Target, regulatory protein Spx: MNFLFVEYPKCSTCQKAKKWLDAHGVSYDSRSIVEQNPSAAELKEWVARSGLPLKRFFNTSGRKYQALGLKDRLPQMSEAEQLELLATDGMLVKRPLLVGSGLVLAGFREKEWEAALEG

Starting nanobody, numbered sequentially rather than by an antibody scheme: DVQLVESGGGSVQAGGSLRLSCAASGKLPDNYAYGWFRQAPGKEREGVAAGRVGKDRTYYADSVKGRFTVSLDNAENTVYLQMNSLKPEDTALYYCAAGRWIALLALRPETYDYWGQGTQVTVSS

Backbone model:
Amino acid sequence: MNFLFVEYPKCSTCQKAKKWLDAHGVSYDSRSIVEQNPSAAELKEWVARSGLPLKRFFNTSGRKYQALGLKDRLPQMSEAEQLELLATDGMLVKRPLLVGSGLVLAGFREKEWEAALEG
Amino acid sequence: DVQLVESGGGSVQAGGSLRLSCAASGKLPDNYAYGWFRQAPGKEREGVAAGRVGKDRTYYADSVKGRFTVSLDNAENTVYLQMNSLKPEDTALYYCAAGRWIALLALRPETYDYWGQGTQVTVSS
């Protein structure tokens, strides 16, 4: 299986995750979360495939997330509205994402990635 | 490319045992899964058992836990499925499969790249 690795190349967490993937022999293609940002339709499917809450797909430590006050706004928005918001700007989207058939991981959490991929 | 050839299928009375074999064309890499899947008429293909090459990691469908054992003989490049206490509902075409190990998807057929042609197992009451 070959994964899609959605990253911001300047992000140190993405670089760490890429090194982790390489060290574990995981095959993937890279995609820029800024230049080729995810669409609302892609994010809807990836959220469903992940089994994670939609909030996990927001870059909550990012400057734009904080400037827009999203911590207080998201609970008042529908899921569809949140997905459309994420699709407006890749810098709002949590990175990295690892997208495969039947498996989506959001944000690099080494223990979660090891449990999902290695067991 | 890996080629897989199953053998050992047949007919058996309920309560009986069968051992399926799956000869692989070469050594499976350490990051591979080896697995068994089955499909009964009118049903979807389902994962039965899977293991990781080179590690003591195996997963079983709930319906076969305690009755079936999957294993790999590295020296012979052969995957086995020991099936004990067979029931009529175990009747199916059994497939050997190999692909990249992904722990959460070990019993999901869509993550396996290489498949055998299948061997029939029929369990009569």

All structures and changes in binding were computed predictions, not laboratory measurements.

## Trial 1: Leu104Arg

Leu104Arg replaced a leucine in the binder's CDR3 loop that lay against target Ala116 and shared a backbone hydrogen bond with it. With this substitution, recognition of the target was predicted to improve. The arginine kept both interactions and also reached target Leu103, suggesting that its long aliphatic stem covered more of this nonpolar surface. The variant became the running best.

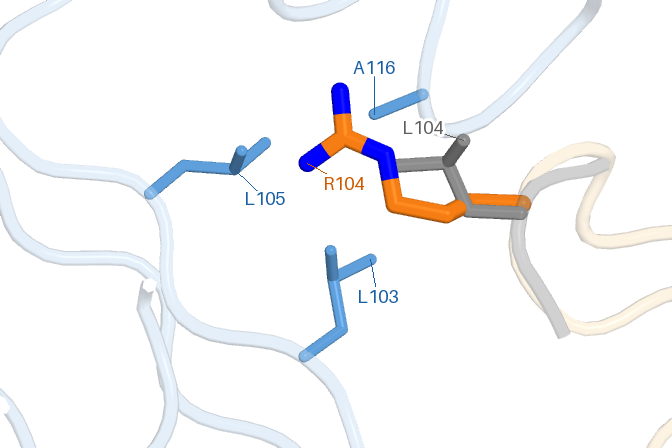
Leu104Arg, with the old side chain in gray, the new one in orange, and target Leu103, Leu105 and Ala116 in blue. Dashes in these pictures mark polar contacts in a single prediction; the text goes by what most predictions agree on, which may be fewer bonds.

## Trial 2: Asp113Asn

Asp113Asn neutralized a CDR3 residue that had no persistent contact with the target. The Asp113Asn form was predicted to grip about as tightly as the running best and was not kept. The asparagine likewise stayed out of the interface, although binder Arg57 lost its contact with target Gly119. Neither that contact nor the charge appeared to matter much.

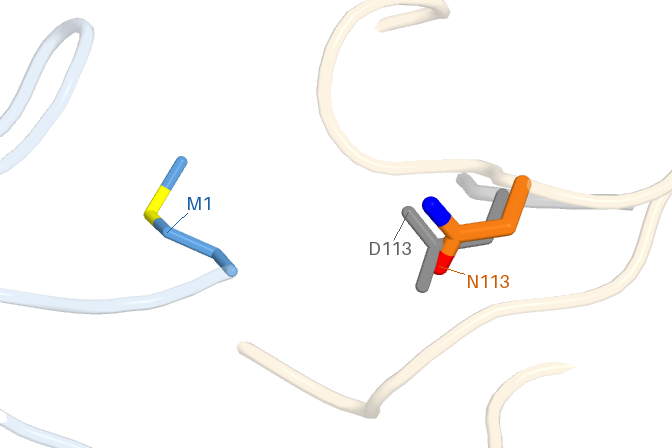
Asp113Asn, shown with target Met1.

## Trial 3: Leu105Tyr

Leu105Tyr enlarged a CDR3 side chain that rested against target Met1, Gly102 and Leu103. Its predicted effect was to weaken the interaction greatly. The variant could not be placed reliably on the target, so its contacts were unknown. A rigid ring with a polar tip may have fitted poorly in the space that leucine occupied.

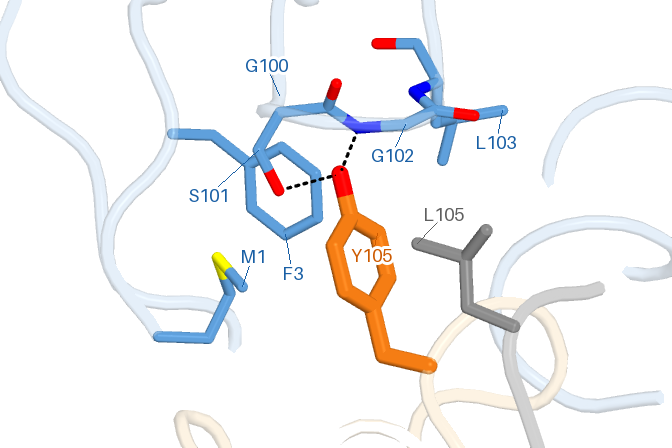
Leu105Tyr, shown with target Met1, Phe3 and Gly100 through Leu103.

## Trial 4: Arg100Ser

Arg100Ser shortened a CDR3 residue that hydrogen-bonded to the backbone of target His24 and Gly25 and formed a salt bridge with target Glu118. Against the target, it made for an essentially unchanged binder in the prediction. The serine bonded to the backbone of target Met1 instead, which may have offset the lost interactions. The running best kept its arginine.

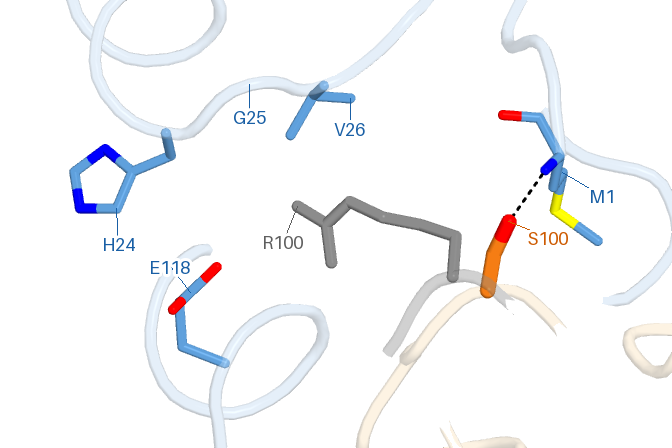
Arg100Ser, shown with target Met1, His24, Gly25 and Glu118.

## Trial 5: Arg52Asn

Arg52Asn removed the positive charge of a CDR2 residue that formed a salt bridge with target Glu118. Predicted affinity for the target worsened. The asparagine made no lasting contact, probably because it lacked both the reach and the charge to pair with the glutamate.

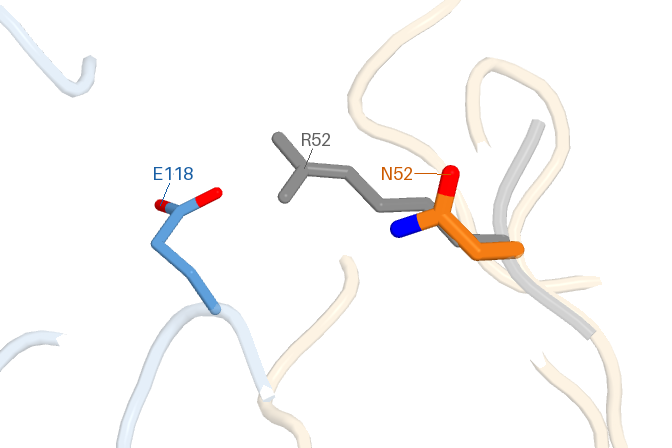
Arg52Asn, shown with target Glu118.

## Trial 6: Trp101Phe

Trp101Phe altered a CDR3 residue that pressed against target Glu118 and hydrogen-bonded to its backbone. Once the substitution was made, predicted recognition of the target deteriorated sharply. No dependable bound structure emerged. Phenylalanine is aromatic but lacks the breadth and the hydrogen-bond donor of the indole ring, and either loss could have been responsible.

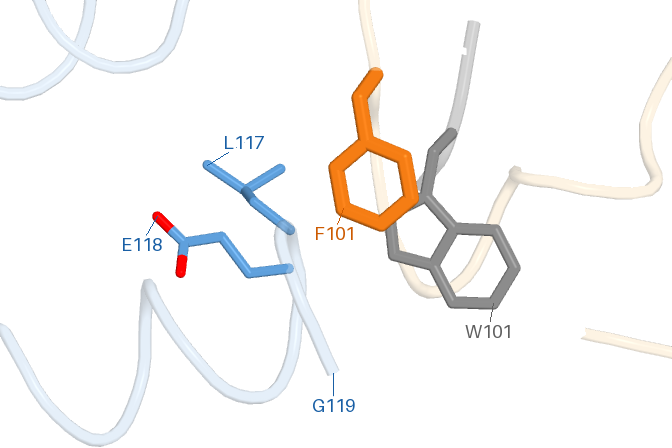
Trp101Phe, shown with target Leu117, Glu118 and Gly119.

## Trial 7: Arg52Leu + Arg100Tyr

Arg52Leu + Arg100Tyr replaced the CDR2 and CDR3 arginines that formed salt bridges with target Glu118. Binder Arg100 also bonded to the backbone of target His24 and Gly25. This form was predicted to grip the target far less tightly, and its position on the target was uncertain. Loss of positive charge around the glutamate was a plausible cause, but the effects of the two substitutions could not be separated.

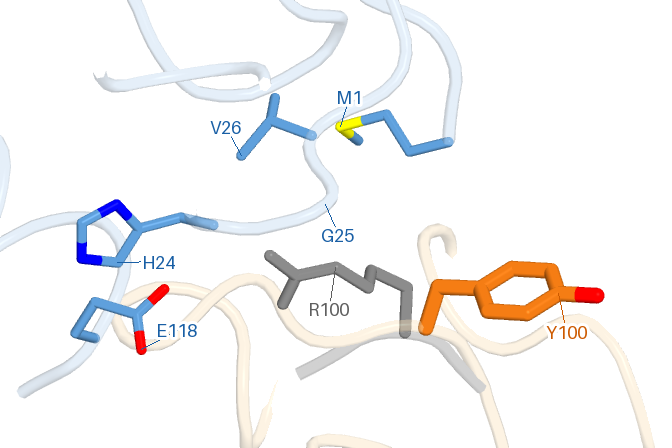
Arg100Tyr, overlaid on the earlier design's pose, with target His24, Gly25 and Glu118.

## Trial 8: Ile102Pro

Ile102Pro changed a CDR3 residue that made hydrophobic contact with target Phe3 and Leu117. The main finding was a much weaker predicted interaction. No trustworthy binding geometry was obtained. Proline offers less nonpolar reach and restricts the backbone, so it may have distorted the neighboring binder residues that hydrogen-bonded to the target's main chain.

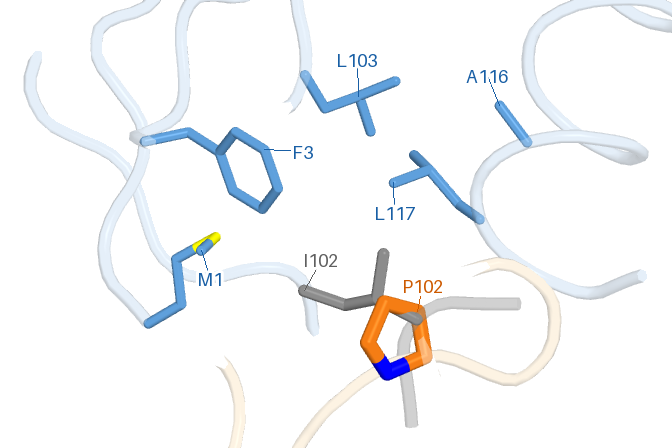
Ile102Pro, overlaid on the earlier design's pose, with target Phe3, Ala116 and Leu117.

## Trial 9: Thr111Trp

Thr111Trp put a large aromatic side chain at a CDR3 position that had touched only target Met1. Against the target, it made for a better predicted binder. The tryptophan spread across target Met1, Asn2, Phe3, Gly100 and Ser101 and hydrogen-bonded to the backbone of Ser101. It probably helped by bridging the target's N-terminus and this nearby turn.

Binder Glu110 gained contact with target Met1 and a hydrogen bond to target Ser101, while binder Leu105 traded target Met1 for Phe3. Binder Ala103 lost its backbone bond to target Ala116. Thr111Trp joined Leu104Arg in the running best.

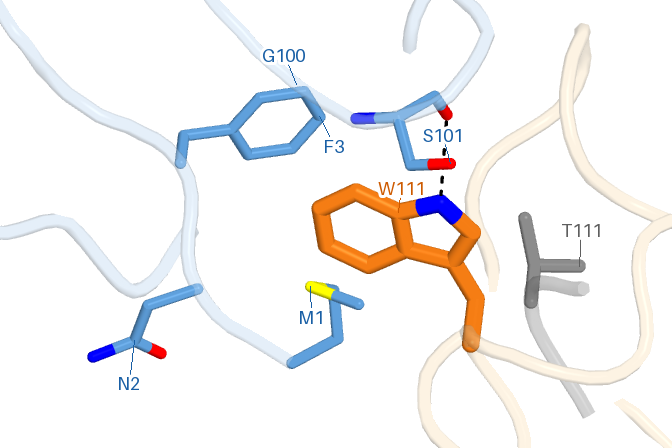
Thr111Trp, shown with target Met1, Asn2, Phe3, Gly100 and Ser101.

## Trial 10: Arg52His + Arg100Tyr

Arg52His + Arg100Tyr exchanged two binder arginines for ring side chains. Arg52 had held target Glu118 through a salt bridge and a hydrogen bond to its backbone, and Arg100 had bonded to the backbone of target Gly25. Computed affinity worsened severely, and no reliable complex was modelled. Histidine, shorter and mostly uncharged, was probably a poor partner for the glutamate, although the tyrosine could also have contributed.

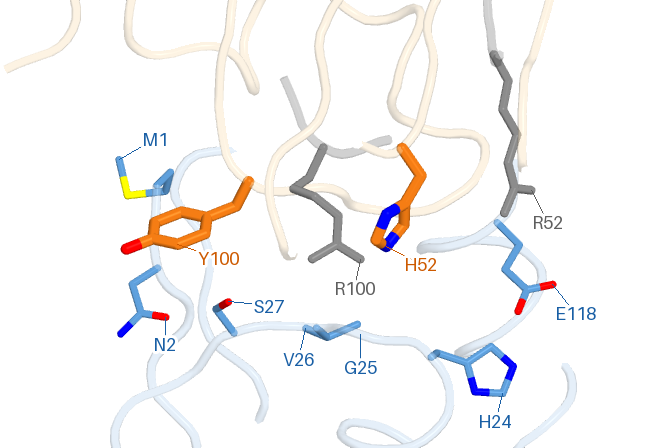
Arg52His + Arg100Tyr, shown with target His24 through Ser27 and Glu118.

## Trial 11: Trp111Val

Trp111Val shrank the CDR3 residue that spanned target Met1 through Phe3, Gly100 and Ser101. With valine in place, recognition of the target was predicted to deteriorate greatly. The valine touched only target Met1, and the hydrogen bond to the backbone of target Ser101 disappeared. Binder Leu105 lost target Phe3, and binder Glu110 no longer lay against target Met1 and Ser101, although binder Ala103 regained its bond to target Ala116. This near reversal of trial 9 suggested that a small branched side chain, polar or not, could not span the site.

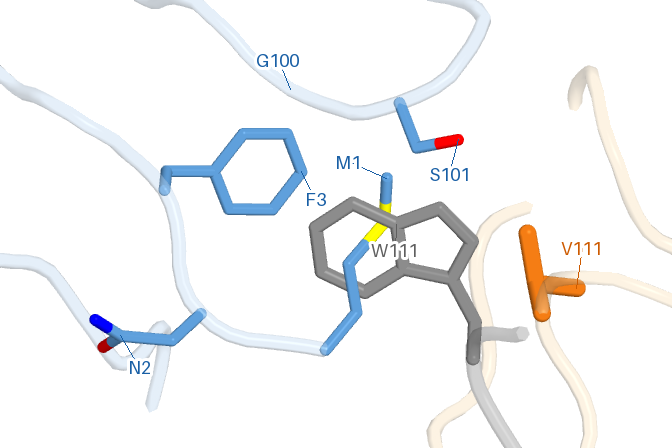
Trp111Val, shown with target Met1, Asn2, Phe3, Gly100 and Ser101.

## Trial 12: Trp101Arg

Trp101Arg introduced a positive charge where the CDR3 tryptophan lay against target Glu118 and bonded to its backbone. The Trp101Arg form was expected to grip the target far less tightly. Its contacts could not be assigned with confidence. Together with the phenylalanine result, this implied that the position depended on the indole's particular shape and hydrogen bonding, which a charge opposite to the glutamate's did not replace.

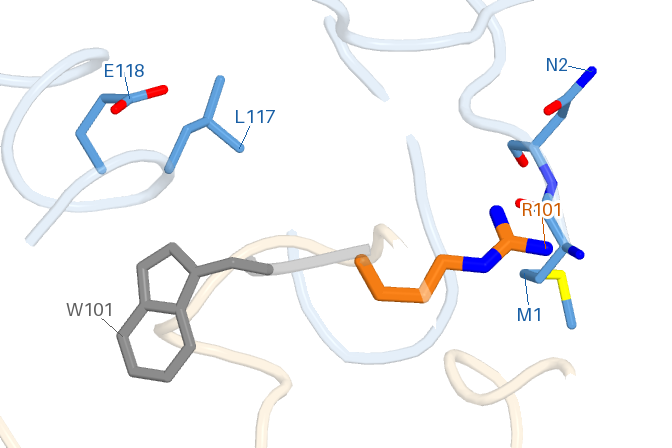
Trp101Arg, overlaid on the earlier design's pose, with target Met1, Asn2, Leu117 and Glu118.

## Trial 13: Arg100Gln

Arg100Gln placed a neutral amide at the CDR3 position that hydrogen-bonded to the backbone of target Gly25. Its effect was to weaken the modelled interaction. The glutamine only grazed target Gly25 and Val26. Unlike serine in trial 4, it found no replacement hydrogen bond, which may explain the difference, although serine was tried before Thr111Trp was present.

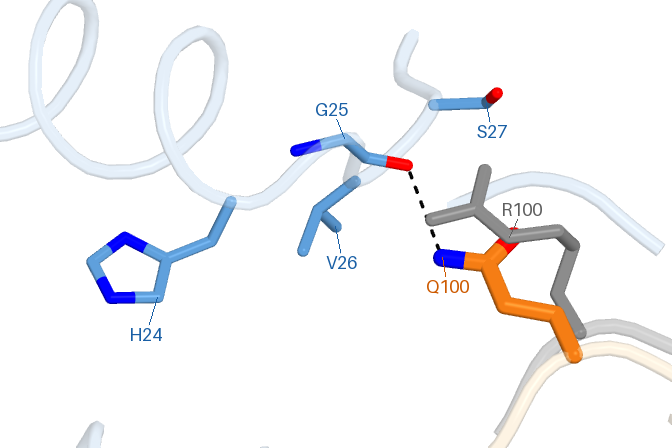
Arg100Gln, shown with target His24, Gly25, Val26 and Ser27.

## Trial 14: Glu110Ser + Asp113Leu

Glu110Ser + Asp113Leu removed two acidic side chains from CDR3. Glu110 had touched target Met1 and Ser101 and hydrogen-bonded to the latter, whereas Asp113 had no stable partner on the target. The pair made for a far worse predicted binder, with no well-defined bound arrangement. Losing the glutamate's contacts was a likely cause, but leucine at position 113 might also have disturbed the loop, and neither substitution was tried alone.

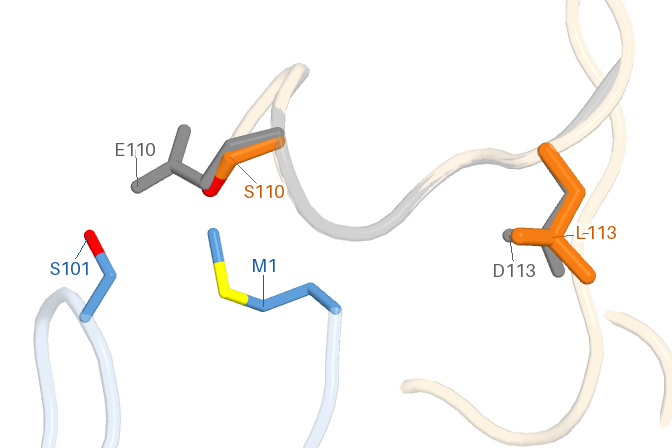
Glu110Ser + Asp113Leu, overlaid on the earlier design's pose, with target Met1 and Ser101.

## Trial 15: Ile102Tyr + Ala103Tyr

Ile102Tyr + Ala103Tyr enlarged adjacent CDR3 residues. Ile102 had contacted target Phe3 and Leu117, while Ala103 had touched target Glu118 and shared a backbone hydrogen bond with target Leu117. Predicted affinity for the target improved greatly. All of those contacts persisted, with Tyr102 also reaching target Val26 and Tyr103 reaching target Gly119. The rings probably covered more surface without disrupting the backbone pairing, though neither could be credited alone. Both were carried forward.

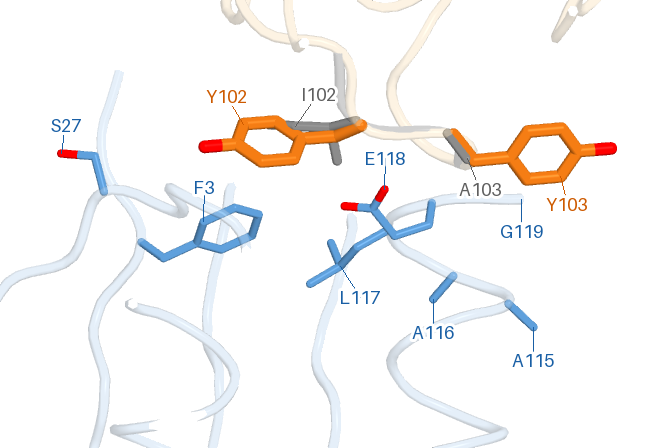
Ile102Tyr + Ala103Tyr, shown with target Phe3, Ser27 and Ala115 through Gly119.

## What the predictions favored

The best design overall carried Ile102Tyr + Ala103Tyr + Leu104Arg + Thr111Trp. It was predicted to bind far better than the starting nanobody, and its interface was modelled with confidence.

Final sequence: DVQLVESGGGSVQAGGSLRLSCAASGKLPDNYAYGWFRQAPGKEREGVAAGRVGKDRTYYADSVKGRFTVSLDNAENTVYLQMNSLKPEDTALYYCAAGRWYYRLALRPEWYDYWGQGTQVTVSS

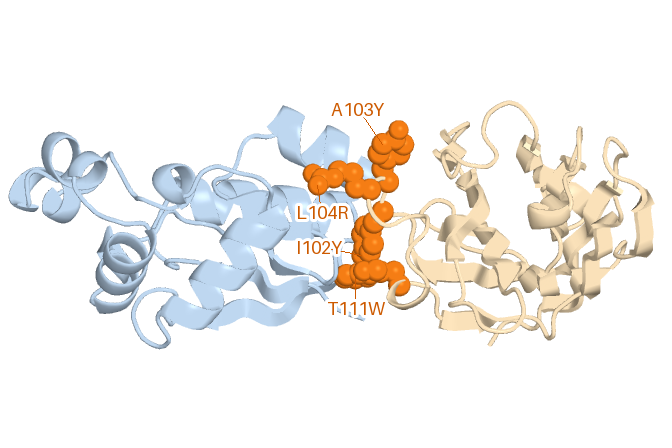
The whole final complex, with the target in pale blue, the binder in pale orange and the side chains that differ from the start as orange spheres.

The predictions favored an interface carried mainly by CDR3, with the backbone of binder positions 103 and 104 bonded to target Leu117 and Ala116. Around that pairing, they preferred tyrosines together at 102 and 103, arginine at 104 and leucine at 105. Tryptophan suited position 111, where it linked the target's N-terminus to Gly100 and Ser101, and binder Arg108 and Glu110 also hydrogen-bonded to that serine. Target Glu118 was best served by a long positive side chain at binder position 52 and tryptophan at 101. Position 100 appeared to need a hydrogen bond to the target's backbone, supplied by arginine or, in an earlier design, serine.

The predictions disfavored asparagine at binder position 52, glutamine at 100, phenylalanine or arginine at 101, proline at 102, tyrosine at 105 and valine at 111. They also argued against the paired replacements tried at 52 and 100 and at 110 and 113. Added bulk was favored where it preserved a residue's existing contacts and extended them to neighboring target surface.